User: The target is FAD assembly factor SdhE from Stenotrophomonas: MDEATELKRIRWRSRRGMRELDRLFDRYLDHAWATAPTAERAVFLRMLDCEDDKLWRWSMGYEECPDVELVALLRKIAAMPA

The starting antibody Fv, numbered sequentially along each chain, is: VH: QVQLQESGPGLVKPSETLSLTCTVSGGSISDDSYYWGWIRQPPGKGLEWIGSIYYSEDTDYNPSLKSRVTISVDTSKNQFSLKMNSMTAADTAVYYCARLILRRDPKSPGVVLLYVDYWGQGTLVTVSS VL: QSALTQPPSVSGAPGQRVAISCTGSSANIGEDNGAHWYQQLPRTAPKLLIYGSNKRASGVPDRFSGSQSGTSASLVITGLQPEDEADYFCQSTDFIDDAVVFGTGTKVTVL

Backbone model:
């Protein structure tokens, strides 16, 4: 699968039907994915496999996330332009 | 229980614009769990998705129709609408409005399931001179 | 946008088993986007029958079942009844086209 097609696949899989999460994932894919290291891309793909409720609670700080790599990525995404 | 009702003209002249409205009752169009879509069926033929709108901002359109289709939302009236330009005889069909739901399988949270859980009754649109 | 492929028709006697295939691609059914099924009785709107490949919608009898393997899905009706005579459409989503895609439709005839 070429890189353009893989990005389409990942963008489709990032749909949550929850506006706030959809916008967070679009930010990363728009601004960071193309130049991201392989290790960071792997963290993002792992983030997509998390439950939406958990992701939202972690991103808002309502619950402490035990995965330090996910926390770091969530903070990076939050600092990106809308 | 949510209900969807199509309204608009049943007859459109060739080259003119079709304008249809779907009124949603028993639920809110602002509910961010749902997509709102249009699907058509030529007489005796299959179903063709035209497009969907999420809340009031994001739209997805059938690539073959995208150049002449606009879907919009009026949250104050709890309605969404279809405009389709440059109608031809090939566009004669029953037009359905639809509520689509996005679900994630608990066993495979990365998987996106997007399907129609409620259909409108359908309205026949005939394109004729 | 490519349609999912279904046989044009299948038939069976009351009480028998019929199966309807739905063939897609790696961009839709093969991506595990699910196969969903709708029943359309004559002159009516379609109605959700199966979602997520194998889950029955509310009120759907357990003689309707669905499955998915690879790029294909199947709807099975056991104990075929006269009221099952209808058109059946499968549906998935396609990540290449950002699209909802329907199958070509299958008419079930009860003999």
């Amino acid at each position: 699968m070429d890189e353009a097609t893989e990005l389409k696949r990942i963008r489709w899989r990032s749909r949550r039907g929850m506006r706030e999460l959809d916008r967070l994932f679009d930010r990363y894919l728009d601004h960071a994915w193309a130049t991201a290291p392989t290790a960071e891309r792997a963290v993002f793909l792992r983030m997509l496999d998390c439950e939406d409720d958990k992701l939202w609670r972690w991103s808002m700080g309502y619950e402490e996330c035990p995965d330090v790599e996910l926390v770091a990525l969530l903070r990076k995404i939050a600092a990106m332009p809308a | 229980q949510v209900q969807l009702q199509e309204s608009g003209p049943g007859l459109v002249k060739p080259s003119e614009t079709l304008s249809l409205t779907c009124t949603v009752s028993g639920g809110s169009i602002s509910d961010d769990s749902y997509y709102w879509g249009w699907i058509r069926q030529p007489p005796g033929k299959g179903l063709e998705w035209i497009g969907s709108i999420y809340y009031s901002e994001d739209t997805d359109y059938n690539p073959s129709l995208k150049s002449r289709v606009t879907i919009s939302v009026d949250t104050s009236k709890n309605q969404f609408s279809l405009k389709m330009n440059s109608m031809t005889a090939a566009d004669t069909a029953v037009y359905y409005c639809a509520r689509l739901i996005l679900r994630r399988d608990p066993k495979s949270p990365g998987v996106v399931l997007l399907y129609v859980d409620y259909w409108g009754q359908g309205t026949l649109v005939t394109v004729s001179s | 946008q490519s349609a999912l492929t279904q046989p044009p028709s299948v038939s069976g006697a009351p009480g028998q088993r019929v199966a309807i295939s739905c063939t897609g691609s790696s961009a839709n059914i093969g991506e595990d986007n699910g196969a969903h099924w709708y029943q359309q009785l004559p002159r009516t709107a379609p109605k959700l029958l199966i979602y997520g490949s194998n889950k029955r919608a509310s009120g759907v009898p357990d003689r309707f079942s669905g499955s998915q393997s690879g790029t294909s899905a199947s709807l099975v009706i056991t104990g075929l009844q006269p009221e099952d005579e209808a058109d059946y459409f499968c549906q998935s989503t396609d990540f290449i086209d950002d699209a909802v895609v329907f199958g070509t439709g299958t008419k079930v005839t009860v003999l």

Reply: Every structure and binding outcome here comes from prediction, not measurement.

User: What does VH S33N/D60N/L102A with VL F95T do?

Reply: VH S33 grazes target G17, VH D60 forms a salt bridge with target R15, VH L102 lies against target R15–G17, and VL F95 against target K8, R9 and W12. The modelled interaction gets much weaker, and no reliable pose emerges. Losing a charge and two large nonpolar side chains together probably removes too much support.

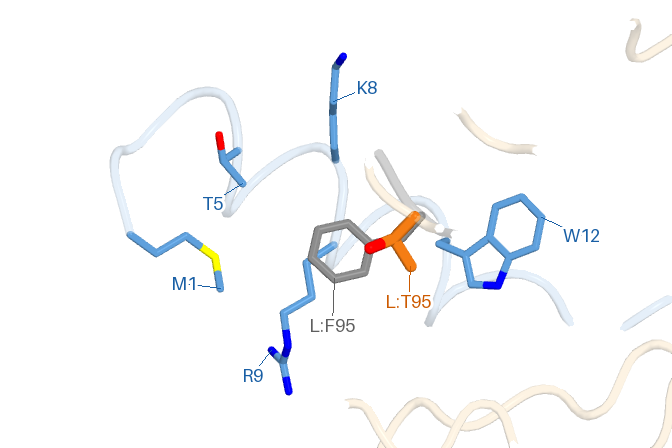
VL F95T overlaid on the earlier pose near target K8, R9 and W12, with the old side chain gray, the new orange and target residues blue. In every panel, a dashed line is a polar contact in that particular model; the text counts only contacts that most of the models share.

User: What about VL T93F?

Reply: The threonine rests on target W12. This change is predicted to boost binding and becomes the baseline. Phenylalanine also meets W12, plausibly offering its ring a broader surface. The pose shifts too: VL D98 pairs with target K8, while VH E57 loses its salt bridges to target R19 and R23.

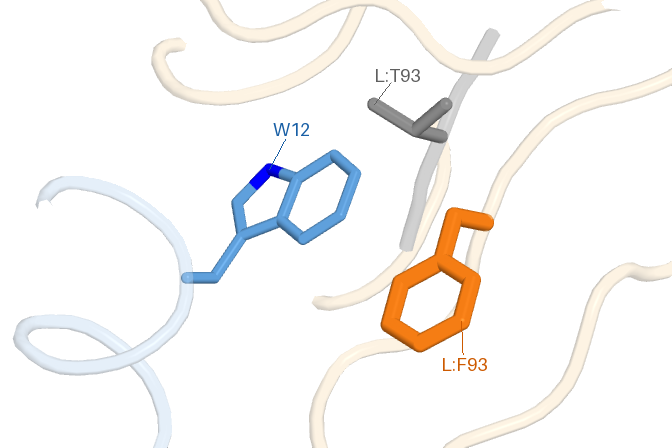
VL T93F beside target W12.

User: And VH L102D/R104V/G110S with VL F95W?

Reply: VH L102 touches target R15; VH R104 reaches target R16, L48, C50 and D52; VH G110 skims target R13; VL F95 covers target K8, R9 and W12. The variant is predicted to diminish binding sharply. VH D102 pairs with target R15, but VH V104 contacts only target R16. Losing the bonds to target L48, C50 and D52 may contribute.

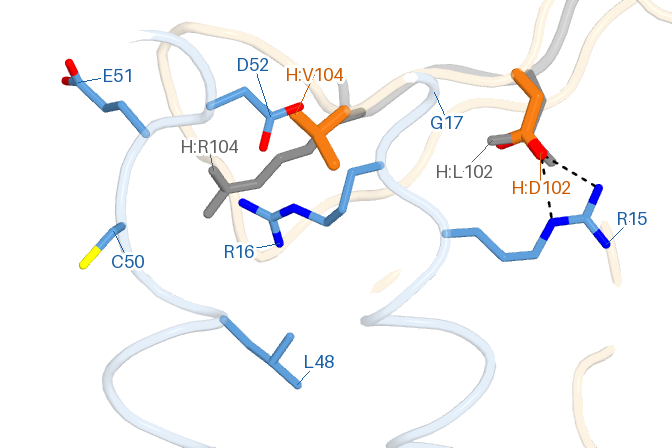
VH L102D/R104V near target R15, R16, C50 and D52.

User: How does VH R104Q/V112I fare?

Reply: VH R104 pairs with target D52 but sits near positive target R16, and VH V112 touches target W12 and R13. The modelled interaction gets stronger, so both changes carry forward. Glutamine hydrogen-bonds to target D52 and the C50 backbone, while isoleucine extends to target R16. Less repulsion and fuller packing could each help.

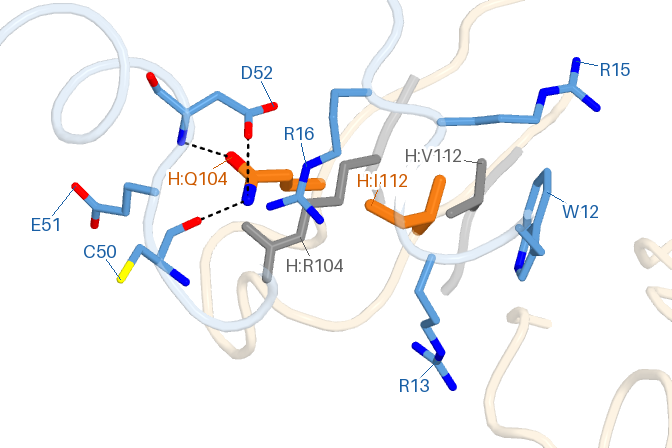
VH R104Q/V112I among target W12, R16, C50 and D52.

User: What happens with VH S33H/Y54R/S56T and VL E31D?

Reply: VH S33 and S56 lack steady contacts, VH Y54 leans on target R19, and VL E31 pairs with target R9. The combination is predicted to boost binding and becomes the baseline. VH H33 bonds backbone to backbone with target G17, VH D32 engages target R19, and VL D31 forms salt bridges with both target R9 and R13. These gains apparently outweigh placing VH R54 near positive target R15, though no single change can be credited.

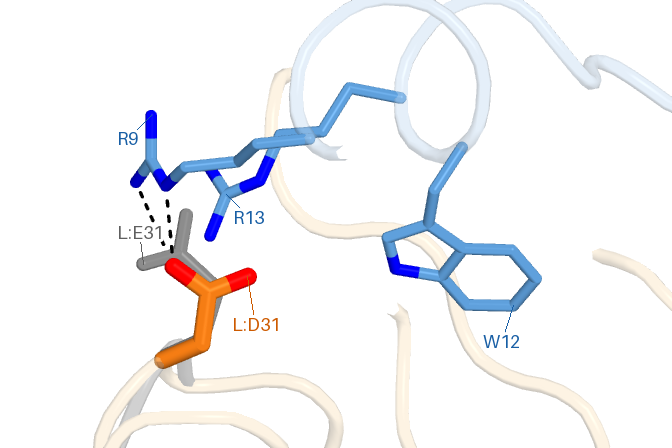
VL E31D beside target R9, W12 and R13.

User: What about VH S30R/Y55N?

Reply: The VH S30 backbone bonds to target R19. VH Y55 packs against target G17 and R19 and hydrogen-bonds to both, plus D22. Predicted binding is about the same, so the baseline stays. VH N55 keeps the bonds to target G17 and R19, and VH R30 brings like charge near R19. New contacts from VH H33 and Y35 may compensate.

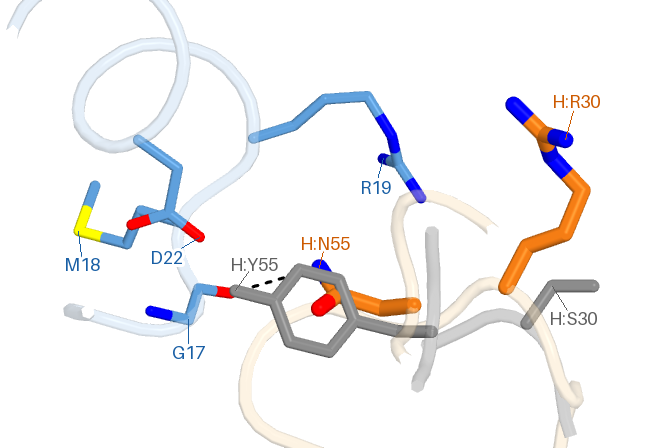
VH S30R/Y55N near target G17, R19 and D22.

User: And VL D32S alone?

Reply: This aspartate only brushes target R13. The modelled interaction holds steady, and the change is not kept. Serine makes no lasting contact, suggesting that the position contributes little in this pose.

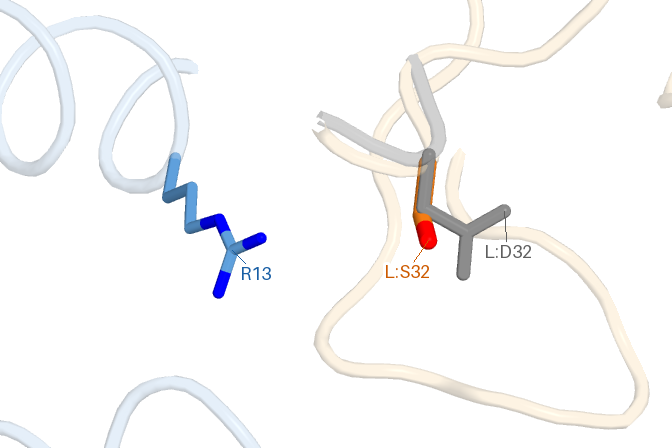
VL D32S beside target R13.

User: What does VH Y55G with VL F93T do?

Reply: VH Y55 holds target G17, R19 and D22, while VL F93 meets target W12. This pair is predicted to diminish binding. Threonine still touches W12, but glycine hardly reaches target R19, and VH S30, D32 and H33 lose hydrogen bonds. Removing either ring could be costly.

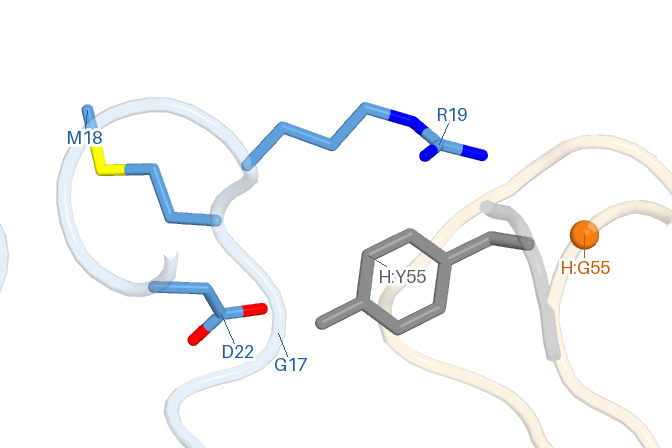
VH Y55G near target G17, R19 and D22.

User: How about VH P109V/G110D?

Reply: VH P109 sits against target C50 and E51, and the VH G110 backbone bonds to target R13. Predicted binding barely moves, leaving the baseline in place. Valine retains the E51 contact, while aspartate only skims target R13 and D49. With no salt bridge formed, the added charge seems to offer little.

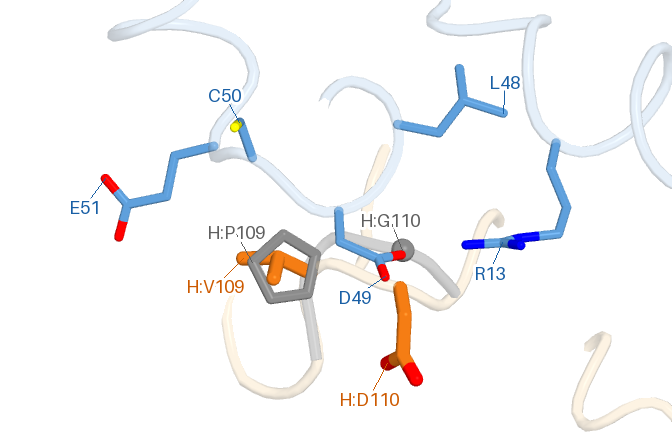
VH P109V/G110D near target R13, D49, C50 and E51.

User: And VH P109L?

Reply: The proline contacts target C50 and E51. The modelled interaction is essentially unchanged, so proline stays. Leucine adds packing against target D49 and a backbone bond to target R16, but VH Q104 loses its packing on target E51. The position appears tolerant of nonpolar replacements.

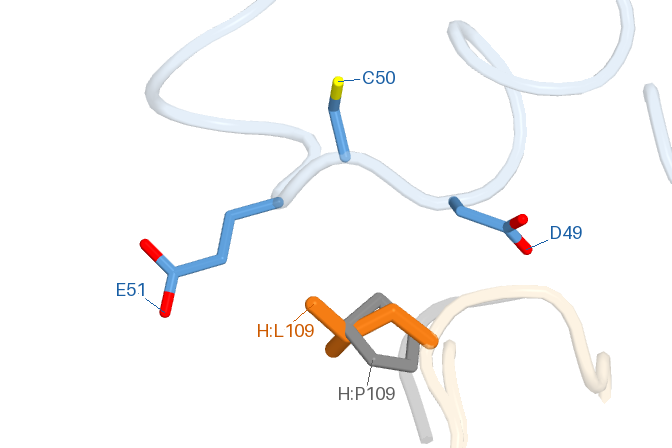
VH P109L beside target D49, C50 and E51.

User: What comes of VH Y55W with VL F95L?

Reply: VH Y55 bonds to target G17, R19 and D22, and VL F95 spans target T5, K8, R9 and W12. Here the modelled interaction gets weaker. Tryptophan keeps only packing against target R19, and leucine loses target T5 and K8. Tyrosine's missing hydrogen bonds and leucine's shorter reach are both plausible causes.

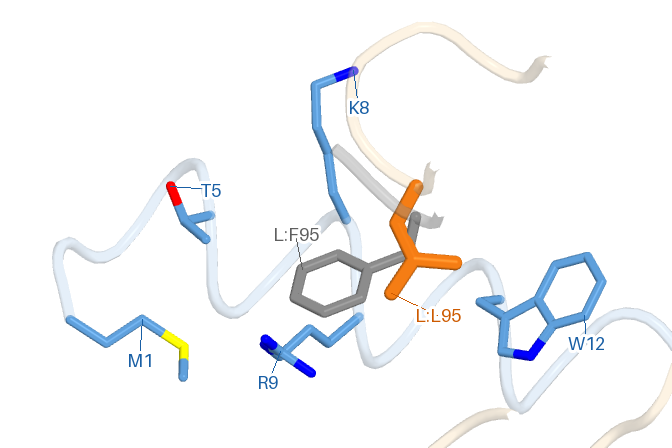
VL F95L near target T5, K8, R9 and W12.

User: What about VH D32A/L102F?

Reply: VH D32 touches target M18 and grips R19 through a salt bridge and a hydrogen bond. VH L102 meets target W12, R15 and R16. These changes are predicted to diminish binding. Alanine merely grazes target G17, and phenylalanine trades target R16 for G17. A looser hold on target G17–R19 may be responsible, though phenylalanine's effect is not isolated.

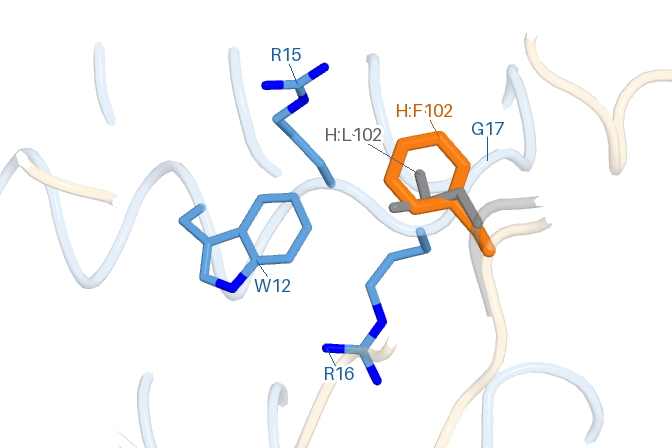
VH L102F among target W12, R15, R16 and G17.

User: And VH D31E/D32Y with VL F95M/D98I?

Reply: VH D31 brushes target R19 and VH D32 pairs with it. VL F95 covers target T5, K8, R9 and W12, and VL D98 pairs with target R15. Predicted binding stays level, and the baseline stands. Both salt bridges go, but VH Y32 packs along target G17–R19 and hydrogen-bonds to D22, perhaps compensating. VL M95 keeps most of the packing, and VH E31 has no steady partner.

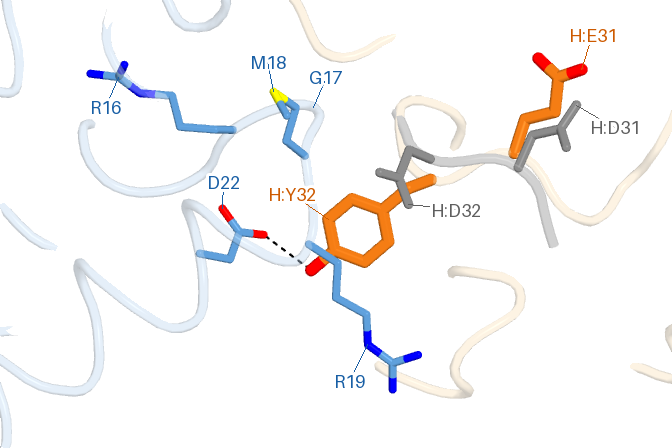
VH D31E/D32Y near target G17, M18, R19 and D22.

User: How does VH Y55G with VL D31E fare?

Reply: VH Y55 engages target G17, R19 and D22, and VL D31 bridges target R9 and R13. The modelled interaction gets weaker. Glycine makes no steady contact, and glutamate keeps only target R9. The shorter acid may fit these arginines better, but losing the tyrosine could also explain the result.

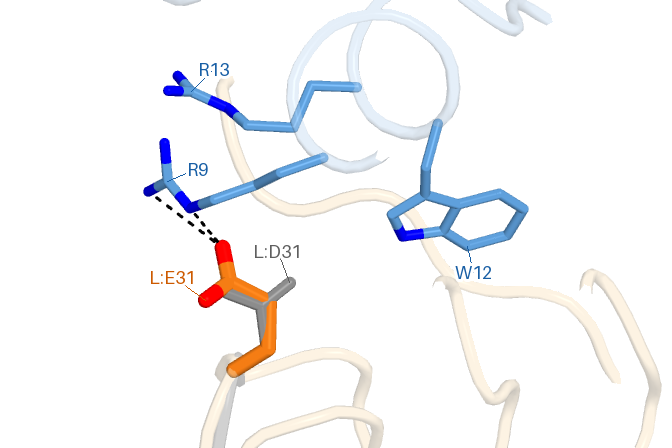
VL D31E beside target R9, W12 and R13.

User: What about VH H33S/Y55G/I112T with VL F93V?

Reply: VH H33 and Y55 both hold target G17, VH I112 touches target W12, R13 and R16, and VL F93 also meets W12. The set is predicted to diminish binding. VH T112 gains bonds to the target R13 and R15 backbones, and VL V93 still touches target W12, but serine and glycine largely let go. The new bonds probably cannot replace the lost contacts.

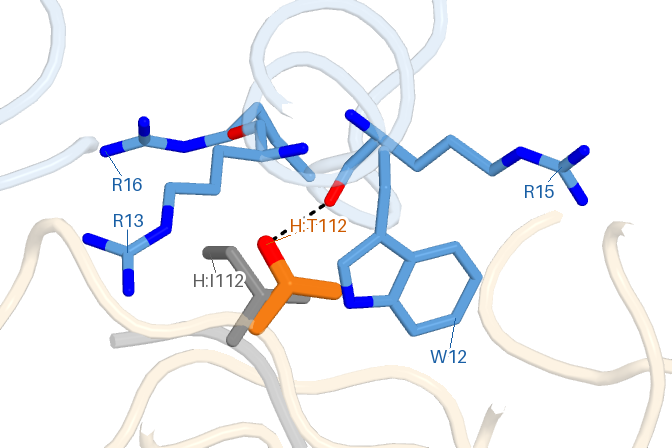
VH I112T among target W12, R13, R15 and R16.

User: And VH I112L with VL F95W?

Reply: VH I112 lies against target W12, R13 and R16, and VL F95 against target T5, K8, R9 and W12. The modelled interaction remains comparable, so neither change is kept. Leucine swaps target R16 for R15, and tryptophan additionally reaches target M1. Preserving nonpolar bulk seems sufficient here.

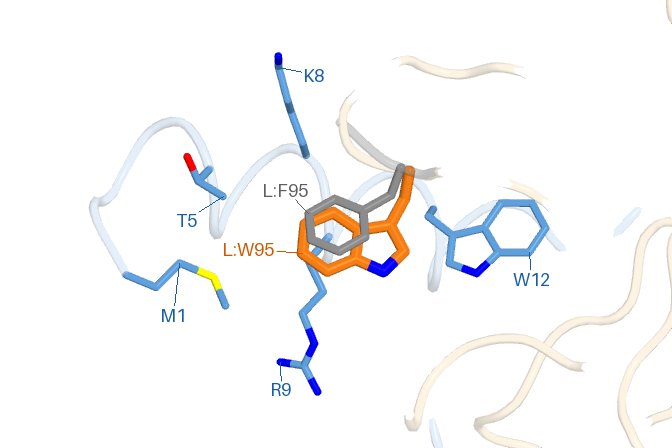
VL F95W near target M1, T5, K8, R9 and W12.

User: Which design comes out best overall?

Reply: It carries VH S33H/Y54R/S56T/R104Q/V112I and VL E31D/T93F. Its modelled interaction is much stronger than the starting design's, with a confidently predicted interface.

Its sequence is: VH: QVQLQESGPGLVKPSETLSLTCTVSGGSISDDHYYWGWIRQPPGKGLEWIGSIRYTEDTDYNPSLKSRVTISVDTSKNQFSLKMNSMTAADTAVYYCARLILRQDPKSPGVILLYVDYWGQGTLVTVSS VL: QSALTQPPSVSGAPGQRVAISCTGSSANIGDDNGAHWYQQLPRTAPKLLIYGSNKRASGVPDRFSGSQSGTSASLVITGLQPEDEADYFCQSFDFIDDAVVFGTGTKVTVL

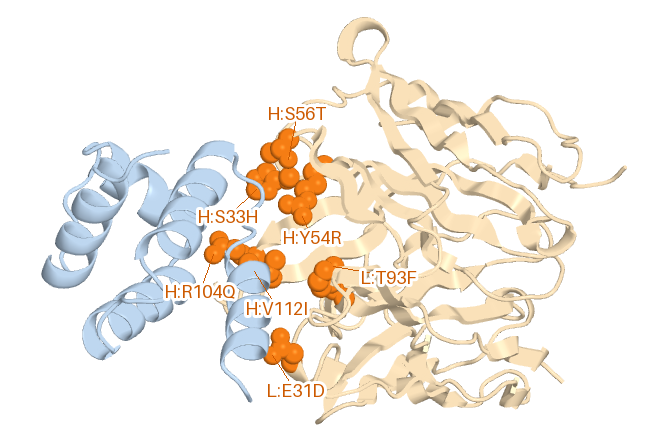
The whole final complex, with the target pale blue, the binder pale orange and side chains that differ from the start as orange spheres.

User: What does this target want from a binder?

Reply: The predictions favor nonpolar bulk around target W12, supplied by VL F93 and F95 and VH L102 and I112. Only VL T93F shows a gain as a lone change; the other preferences are inferred from combinations.

They also favor acids placed to meet target arginines: VL D31 for R9 and R13, VL D98 for R15, and VH D32 for R19. The latter two appear replaceable when tyrosine occupies VH position 32. Target G17–D22 suits side chains that both pack and hydrogen-bond, such as VH Y55, supported by VH H33. Target C50–D52 suits neutral, polar VH Q104, which avoids repelling nearby target R16.

The predictions argue against glycine at VH position 55, since every variant containing it has weaker modelled binding, and against shrinking several contacting side chains at once. Extra contacts alone, as with VH P109L, need not boost predicted binding.